The starting design is a 68-residue helical minibinder that sits against a bacterial ABM domain-containing protein. Every gain, loss or lack of effect described here is a computational estimate, as is every structure, and none has been measured.

Target sequence: MALLTMCMPILAGKEEKWLKKMEELHQVPAKRAFDASREVAGVHERSFLQETPAGHFVILTFEGDDPEASFGKIMQNMPEDFAEFAKDVHGLDVNSPPPPLPKLIYDSRG

Starting design: QFRSTPKGLADELVRLLRKGRFMELDAVLAHIFETRPLDAVEAIVDLAAARLTDEQRAVLQGVVDGHR

Folding the sequences together gives this model.
Amino acid sequence: MALLTMCMPILAGKEEKWLKKMEELHQVPAKRAFDASREVAGVHERSFLQETPAGHFVILTFEGDDPEASFGKIMQNMPEDFAEFAKDVHGLDVNSPPPPLPKLIYDSRG
Amino acid sequence: QFRSTPKGLADELVRLLRKGRFMELDAVLAHIFETRPLDAVEAIVDLAAARLTDEQRAVLQGVVDGHR
């Protein structure tokens, strides 16, 4: 089982919109839809909110046999309204080259 | 209205799924399950699924399973 992590900002002024979207994602039918997507893509995904004086950030973790490939499938199949949300709230434009994935810098067991 | 044909309903399922409008998708599926025999529901879902990627099909099935 491998681990991929990611970090993305919540843009200033978008915190309430982000929170409302998370509330929607915890409700049926969105919860079922998202869970099924991640199971077929082959990952266990978790999201964390990190509040700091420098801003608010979302930390994502993806655990699986090949979480980078699974993330690629999720990105390729992202619904239109979610791509718009990602741009509006996180500043992530699916039409732009993706940022580099985080690099592992330290592993206390490796 | 006119979109009560199997093909019209399948078109609507695909459109809503690709948009990510899962509440509306669920409501359309609820109506289909309420008004049609199971084999007709399966035919409509199969028509929609034929136009979807594997990942999108899993999403559709996840919402469909909520009505079984």
């Amino acid at each position: 089982m491998a681990l991929l992590t990611m970090c993305m900002p919540i843009l200033a002024g978008k915190e309430e919109k982000w929170l409302k979207k998370m509330e929607e994602l915890h409700q049926v039918p969105a919860k079922r839809a998202f869970d099924a997507s991640r199971e077929v893509a082959g990952v266990h995904e978790r999201s964390f909110l990190q509040e700091t004086p420098a801003g608010h950030f979302v930390i994502l973790t993806f655990e699986g046999d090949d979480p980078e490939a699974s993330f690629g499938k999720i990105m390729q199949n992202m619904p239109e309204d979610f791509a718009e949300f990602a741009k509006d709230v996180h500043g992530l434009d699916v039409n732009s080259p993706p940022p580099p994935l985080p690099k592992l810098i330290y592993d206390s067991r490796g | 209205q006119f979109r009560s044909t199997p093909k019209g309903l399948a078109d609507e399922l695909v459109r809503l799924l690709r948009k990510g409008r899962f509440m509306e998708l669920d409501a359309v599926l609820a109506h289909i399950f309420e008004t049609r025999p199971l084999d007709a529901v399966e035919a409509i879902v199969d028509l929609a699924a034929a136009r979807l990627t594997d990942e999108q099909r899993a999403v559709l099935q996840g919402v469909v399973d909520g009505h079984r």

The binder's second and fourth helices rest on a target helix running from Pro29 to Ala41, whose exposed face is largely made of small, nonpolar side chains. From helix 2, Phe22 lies against target Ala30, Ala33, Phe34 and Phe82, while Met23 and Asp26 meet Pro29. From helix 4, Glu55, Ala58, Val59 and Val63 follow the target surface from Val40 back to Pro29. Alongside is a polar patch, where binder Arg18 and Lys19 form backbone hydrogen bonds with target Glu80 and Asp81, respectively. Salt bridges join binder Lys19 to Glu80 and binder Arg21 to Asp81, and binder Thr53 hydrogen-bonds to target Asn77.

One would expect the A58W variant to bind the target more weakly than the starting design. On binder helix 4, Ala58 rests against target Ala36 and Val40, and the much larger tryptophan engages only those same residues. Elsewhere, binder Met23 reaches target Gln27, while binder Val63 leaves Pro29. This suggests that the indole shifts the binder on the target without finding new surface of its own. Ala58 stays.

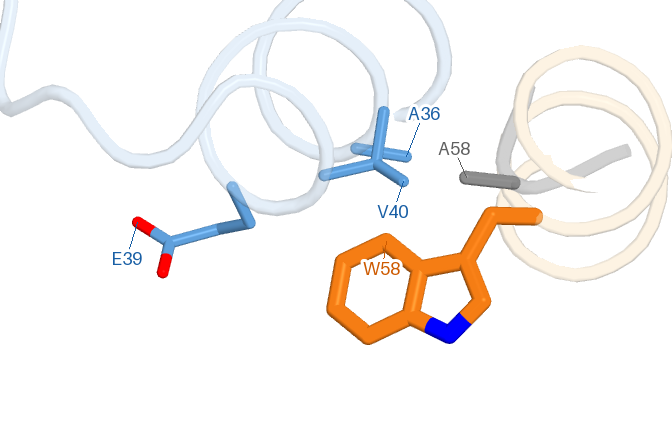
A58W beside target Ala36, Glu39 and Val40, with the old side chain in gray, the new one in orange and target residues in blue. Only one of the repeated predictions is pictured each time, with dashes for its possible hydrogen bonds; the text follows the consensus of the predictions, so the two can differ.

The binder is next modified through V63I, and its predicted affinity rises. Val63, on helix 4, touches only target Pro29, whereas isoleucine, longer by one carbon, also reaches Ala33. In this setting, the added nonpolar coverage seems to outweigh the loss of contact between binder Phe22 and target Phe82. The change is carried forward in the best design so far.

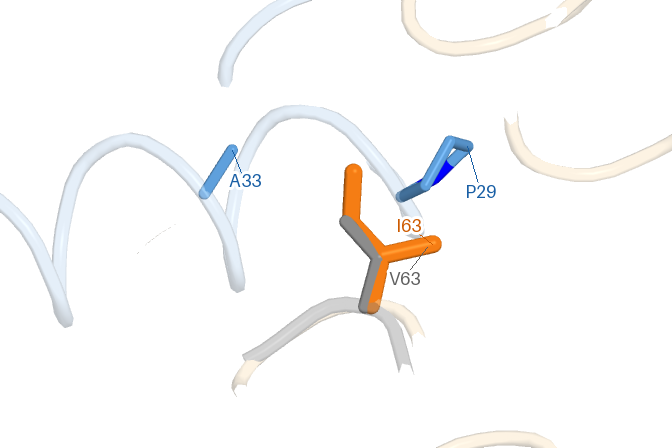
V63I with target Pro29 and Ala33.

With G66Q in place, the binder is predicted to underperform the best design so far. Gly66, near the end of binder helix 4, only grazes target Arg32, and glutamine settles against it. Binder Phe22 regains target Phe82, while binder Glu55 loses a hydrogen bond to target Ser37. Contact between two long, flexible side chains may not repay the cost of ordering them. The change is set aside.

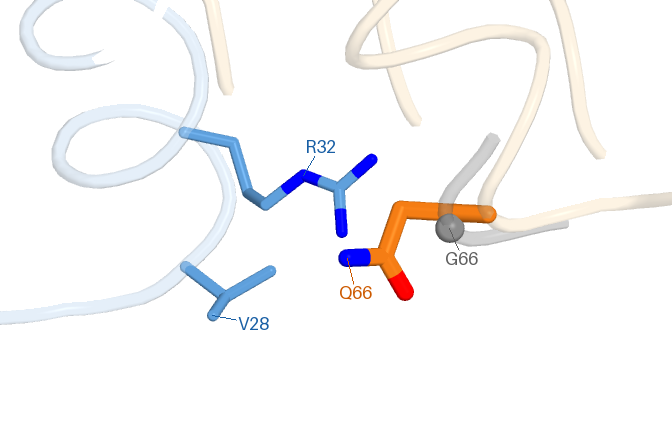
G66Q with target Val28 and Arg32.

The G62W variant looks, by computation, like a far worse binder than the best design so far. Gly62 of helix 4 scarcely meets target Arg32. Tryptophan lies against both Arg32 and Ala36, but binder Ala58 loses target Ala36 and binder Ile63 loses Ala33. The ring probably acts as a wedge between helices that glycine allows to approach closely, and Gly62 is retained.

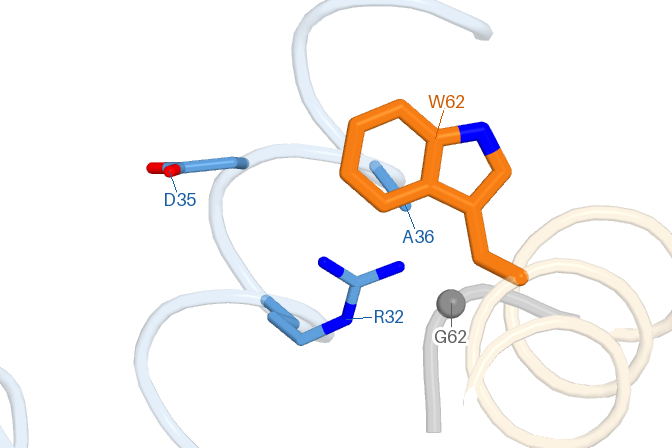
G62W with target Arg32, Asp35 and Ala36.

If K19H is made, the best design so far is expected to remain the better binder. Lys19, on binder helix 1, forms a salt bridge with target Glu80. Histidine preserves the backbone bond to target Asp81 but offers Glu80 only a hydrogen bond. Binder Phe22 also regains Phe82, and binder Glu55 loses its bond to Ser37. A shorter, mostly uncharged side chain is probably a poorer partner for this acidic patch, and lysine stays.

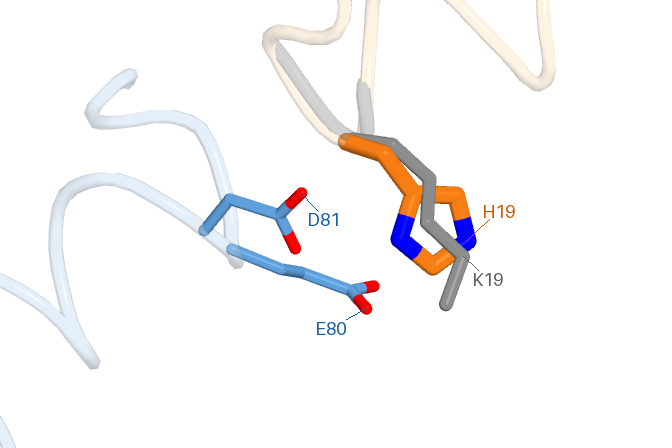
K19H with target Glu80 and Asp81.

One would expect the E55S variant to bind about as tightly as the best design so far. Glu55, early in binder helix 4, hydrogen-bonds to target Ser37 and lies against Val40 and Asn77. Serine keeps only the Asn77 contact. Glutamate's other interactions thus seem to bring little net benefit, perhaps because they are offset by the cost of partly removing its charge from water. The change is not adopted.

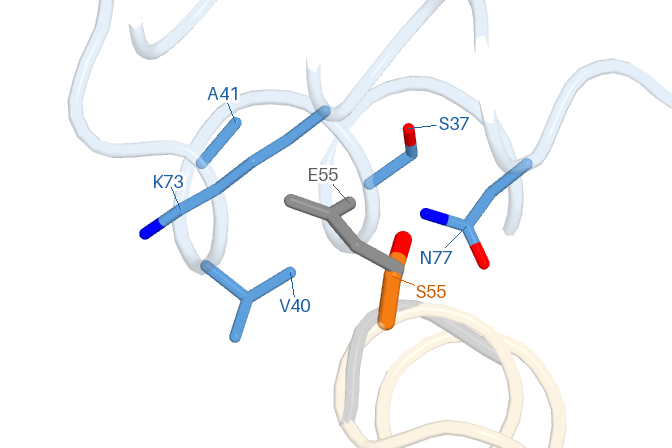
E55S with target Ser37, Val40, Ala41, Lys73 and Asn77.

When the binder is modified through M23I, its computed affinity holds steady. On helix 2, isoleucine rests on target Pro29 as methionine does, so either nonpolar shape appears to serve, and Met23 is kept. Binder Phe22 again picks up target Phe82 as binder Glu55 lets go of Ser37. Because these shifts accompany a neutral result here, they are unlikely by themselves to explain the results for G66Q and K19H.

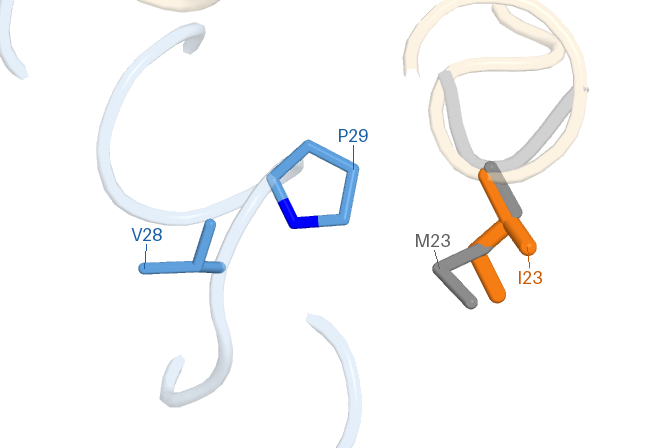
M23I with target Val28 and Pro29.

With G20Y in place, the binder is predicted to fall far short of the best design so far. Gly20 lies in the loop between binder helices 1 and 2, just brushing target Pro79. The tyrosine variant cannot be placed reliably on the target, so there are no new contacts to interpret. This turn may need glycine's small size or unusual backbone angles to position the interface residues on either side. Gly20 stays.

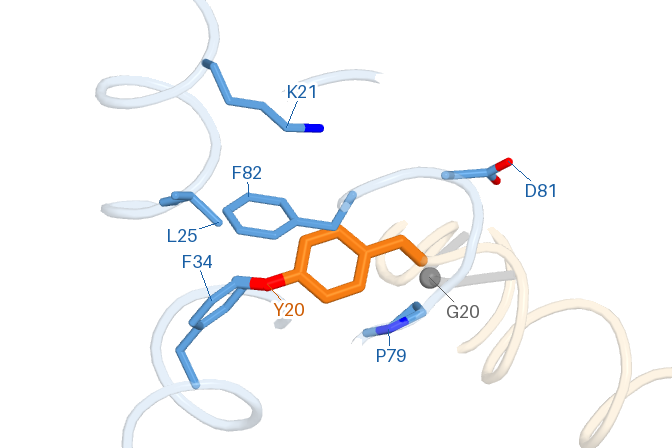
G20Y with target Lys21, Leu25, Phe34, Pro79, Asp81 and Phe82.

The G66N variant looks like a worse binder than the best design so far in the predictions. Where binder Gly66 skims target Arg32, asparagine makes only glancing contact with Val28 and Arg32, and binder Phe22 recovers target Phe82. These contacts do not explain the decline. Since glutamine also fares worse, a polar amide may cost more than it returns here, and glycine is kept.

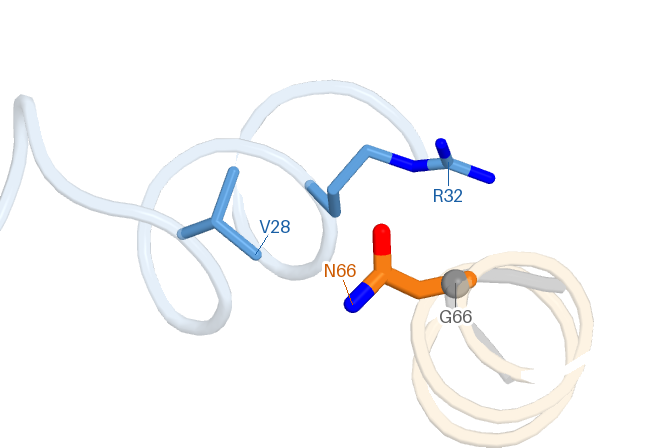
G66N with target Val28 and Arg32.

If M23W is introduced, the variant is expected to match the best design so far as a binder. Tryptophan lies on target Pro29, just as binder Met23 does, and gains no further partner. The position apparently has room for a large ring but offers no reward for it. The change is not carried forward.

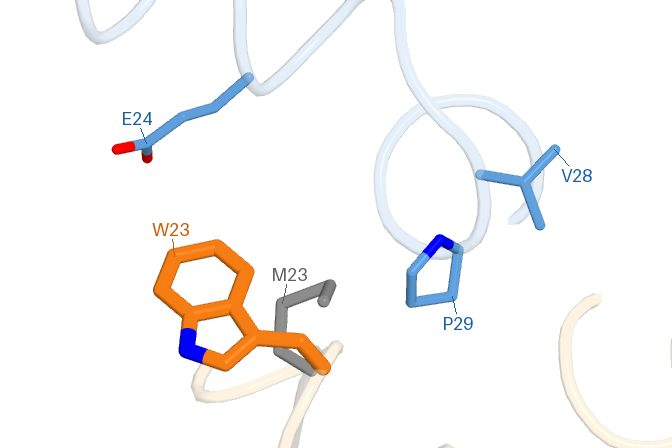
M23W with target Glu24, Val28 and Pro29.

One would expect the M23S variant to hold the target about as tightly as the best design so far. Serine reduces methionine's contact with target Pro29 to a light touch, while binder Phe22 regains target Phe82. With branched, aromatic and small polar replacements all neutral, binder position 23 seems to contribute little despite lying at the interface. Met23 remains.

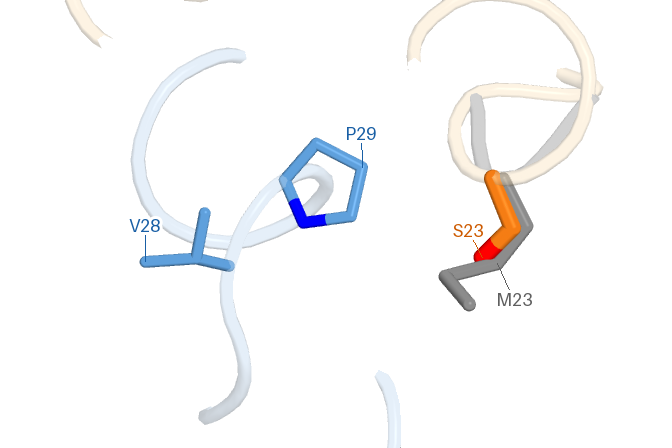
M23S with target Val28 and Pro29.

The binder is then modified through F22H, and its predicted affinity falls sharply. Phe22 of helix 2 sits against target Ala30, Ala33 and Phe34. Histidine keeps these neighbors and adds Pro29, so the likely problem is chemistry. Its ring nitrogens need hydrogen-bond partners, which these nonpolar side chains cannot supply, whereas a phenyl ring is readily buried among them. Phe22 is retained.

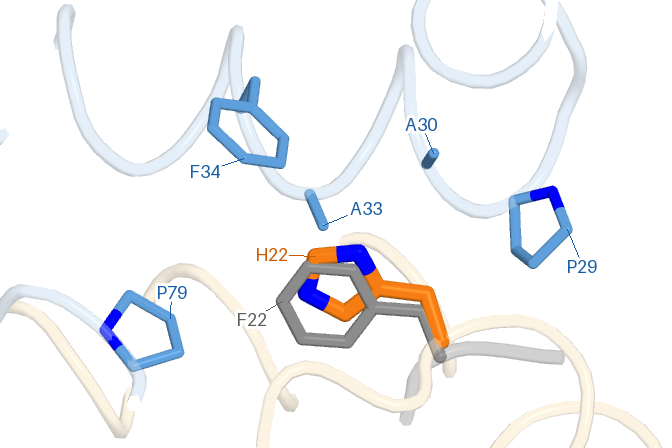
F22H with target Pro29, Ala30, Ala33, Phe34 and Pro79.

With E55I in place, the binder is predicted to outbind the best design so far. Isoleucine gives up glutamate's hydrogen bond to target Ser37, keeps Val40 and Asn77, and adds Ala41, while binder Val59 loses touch with Ser37. Given that serine is neutral here, removing the charge is probably not enough. The gain more likely comes from setting a branched hydrocarbon against target Val40 and Ala41. E55I is carried forward with V63I.

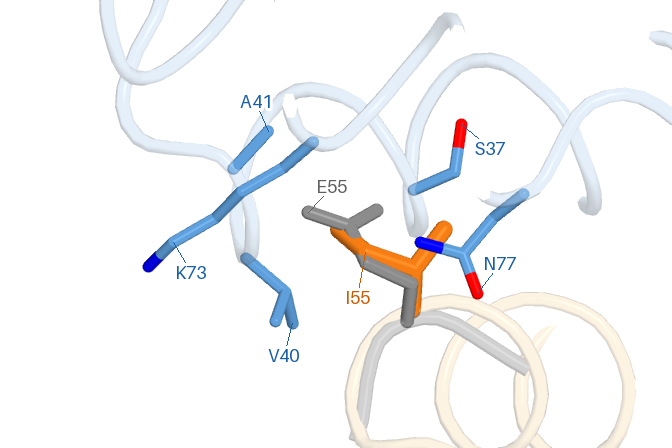
E55I with target Ser37, Val40, Ala41, Lys73 and Asn77.

The Q61E variant is modelled as neither a better nor a worse binder than the best design so far. Although position 61 belongs to binder helix 4, neither glutamine nor glutamate makes lasting contact with the target. The added negative charge presumably stays in solvent, and Gln61 is left in place.

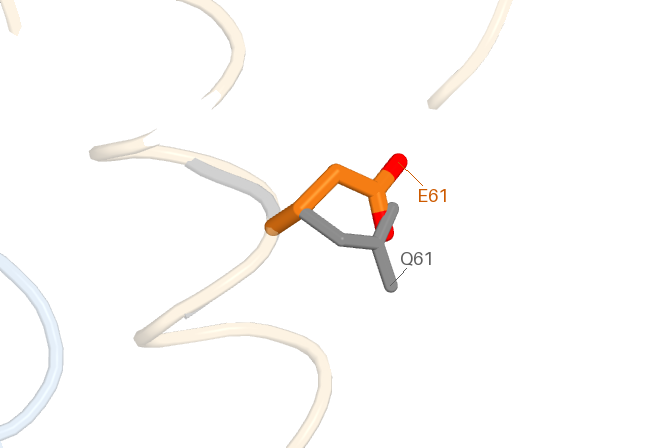
Q61E on the binder, with no target residue near enough to be drawn.

If V59P goes ahead, the best design so far is predicted to be the stronger binder. Binder Val59 touches target Ala33, and proline touches both Ala33 and Ser37, so lost contact does not account for the result. Proline lacks the amide hydrogen needed for a helical hydrogen bond and may bend or destabilize helix 4. The change is dropped.

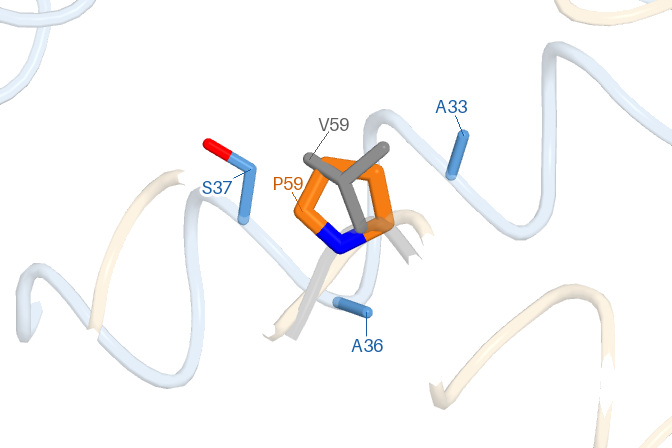
V59P with target Ala33, Ala36 and Ser37.

One would expect the L17R variant to bind far more weakly than the best design so far. Leu17 of binder helix 1 only skirts target Pro79, and arginine makes similarly faint contact with Asn77 and Pro79. Binder Asp54 gains a salt bridge to target Lys73, and binder Ile55 and Val59 both meet Ser37, none of which explains the drop. Leucine may support the binder's own hydrophobic packing, which a charged group would disturb. Leu17 stays.

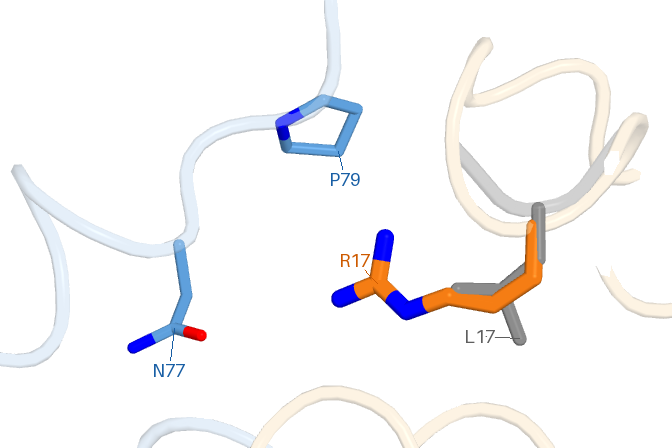
L17R with target Asn77 and Pro79.

When the binder is modified through V59F, its computed affinity rises. In the best design so far, Val59 reaches only target Ala33. Phenylalanine extends from helix 4 to Ala33, Phe34, Ser37 and Pro79. The ring plausibly fills a mostly nonpolar space between the target's helix and its Pro79 loop that valine is too short to occupy. V59F is carried forward.

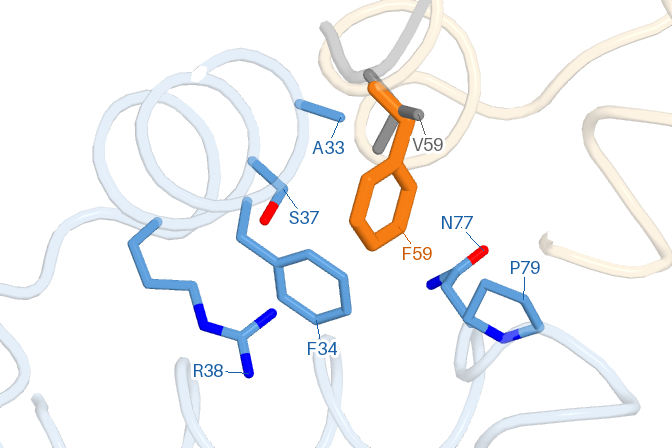
V59F with target Ala33, Phe34, Ser37, Arg38, Asn77 and Pro79.

With I63V in place, the binder is predicted to match the best design so far. Returning to valine preserves the contact with target Pro29 and gives up Ala33. The extra carbon that helps in the starting design therefore matters little here, possibly because binder Phe59 now covers the surface around Ala33, although no variant tests this directly. Ile63 is kept.

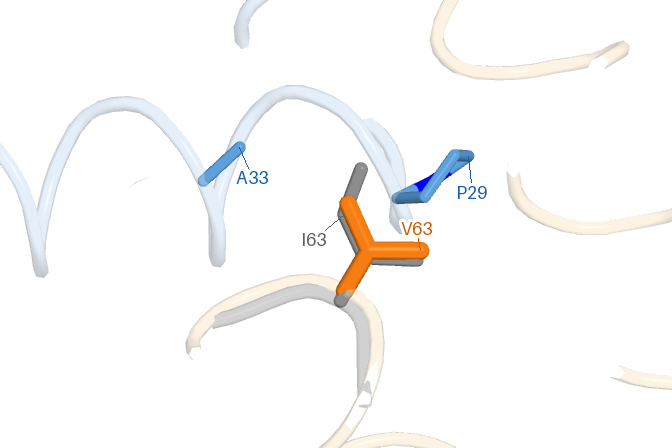
I63V with target Pro29 and Ala33.

The best design overall combines E55I, V59F and V63I. It is predicted to bind far better than the starting design, and its interface is modelled with confidence.

Final design: QFRSTPKGLADELVRLLRKGRFMELDAVLAHIFETRPLDAVEAIVDLAAARLTDIQRAFLQGIVDGHR

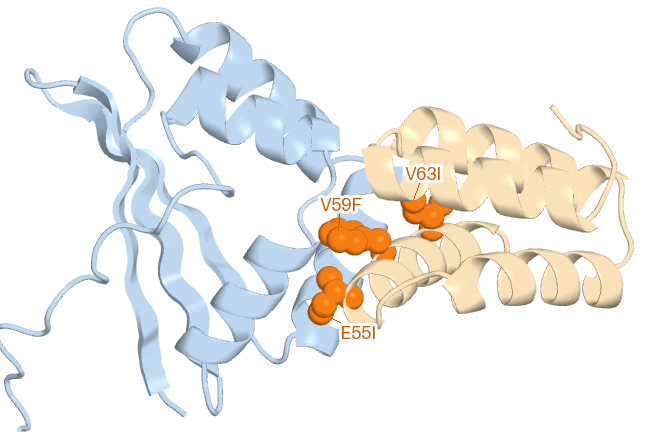
The whole final complex, with the target in pale blue, the binder in pale orange and the side chains that differ from the start as orange spheres.

For this target, the predictions favor a binder that covers the helix from Pro29 to Ala41 with nonpolar side chains sized to the available space. At the center, they favor phenylalanine at binder positions 22 and 59, both against target Ala33 and Phe34, with Phe59 also reaching Pro79. Branched aliphatic residues suit the ends: isoleucine at binder position 55 against target Val40 and Ala41, and isoleucine at 63 against Pro29 and Ala33, although valine serves as well once Ile55 and Phe59 are present. At target Glu80 and Asp81, the favored design keeps the backbone hydrogen bonds from binder positions 18 and 19 and the positive charge of Lys19. Binder Arg21 adds a salt bridge there, but its contribution is untested.

The predictions also favor small residues where helix 4 passes close to the target, namely binder Ala58, Gly62 and Gly66, along with glycine at loop position 20 and leucine at 17. Binder positions 23 and 61 tolerate the replacements tried. The changes they disfavor are bulky rings at 20, 58 and 62, amides at 66, histidine at 19 or 22, arginine at 17 and proline at 59, even though several of these add contact with the target.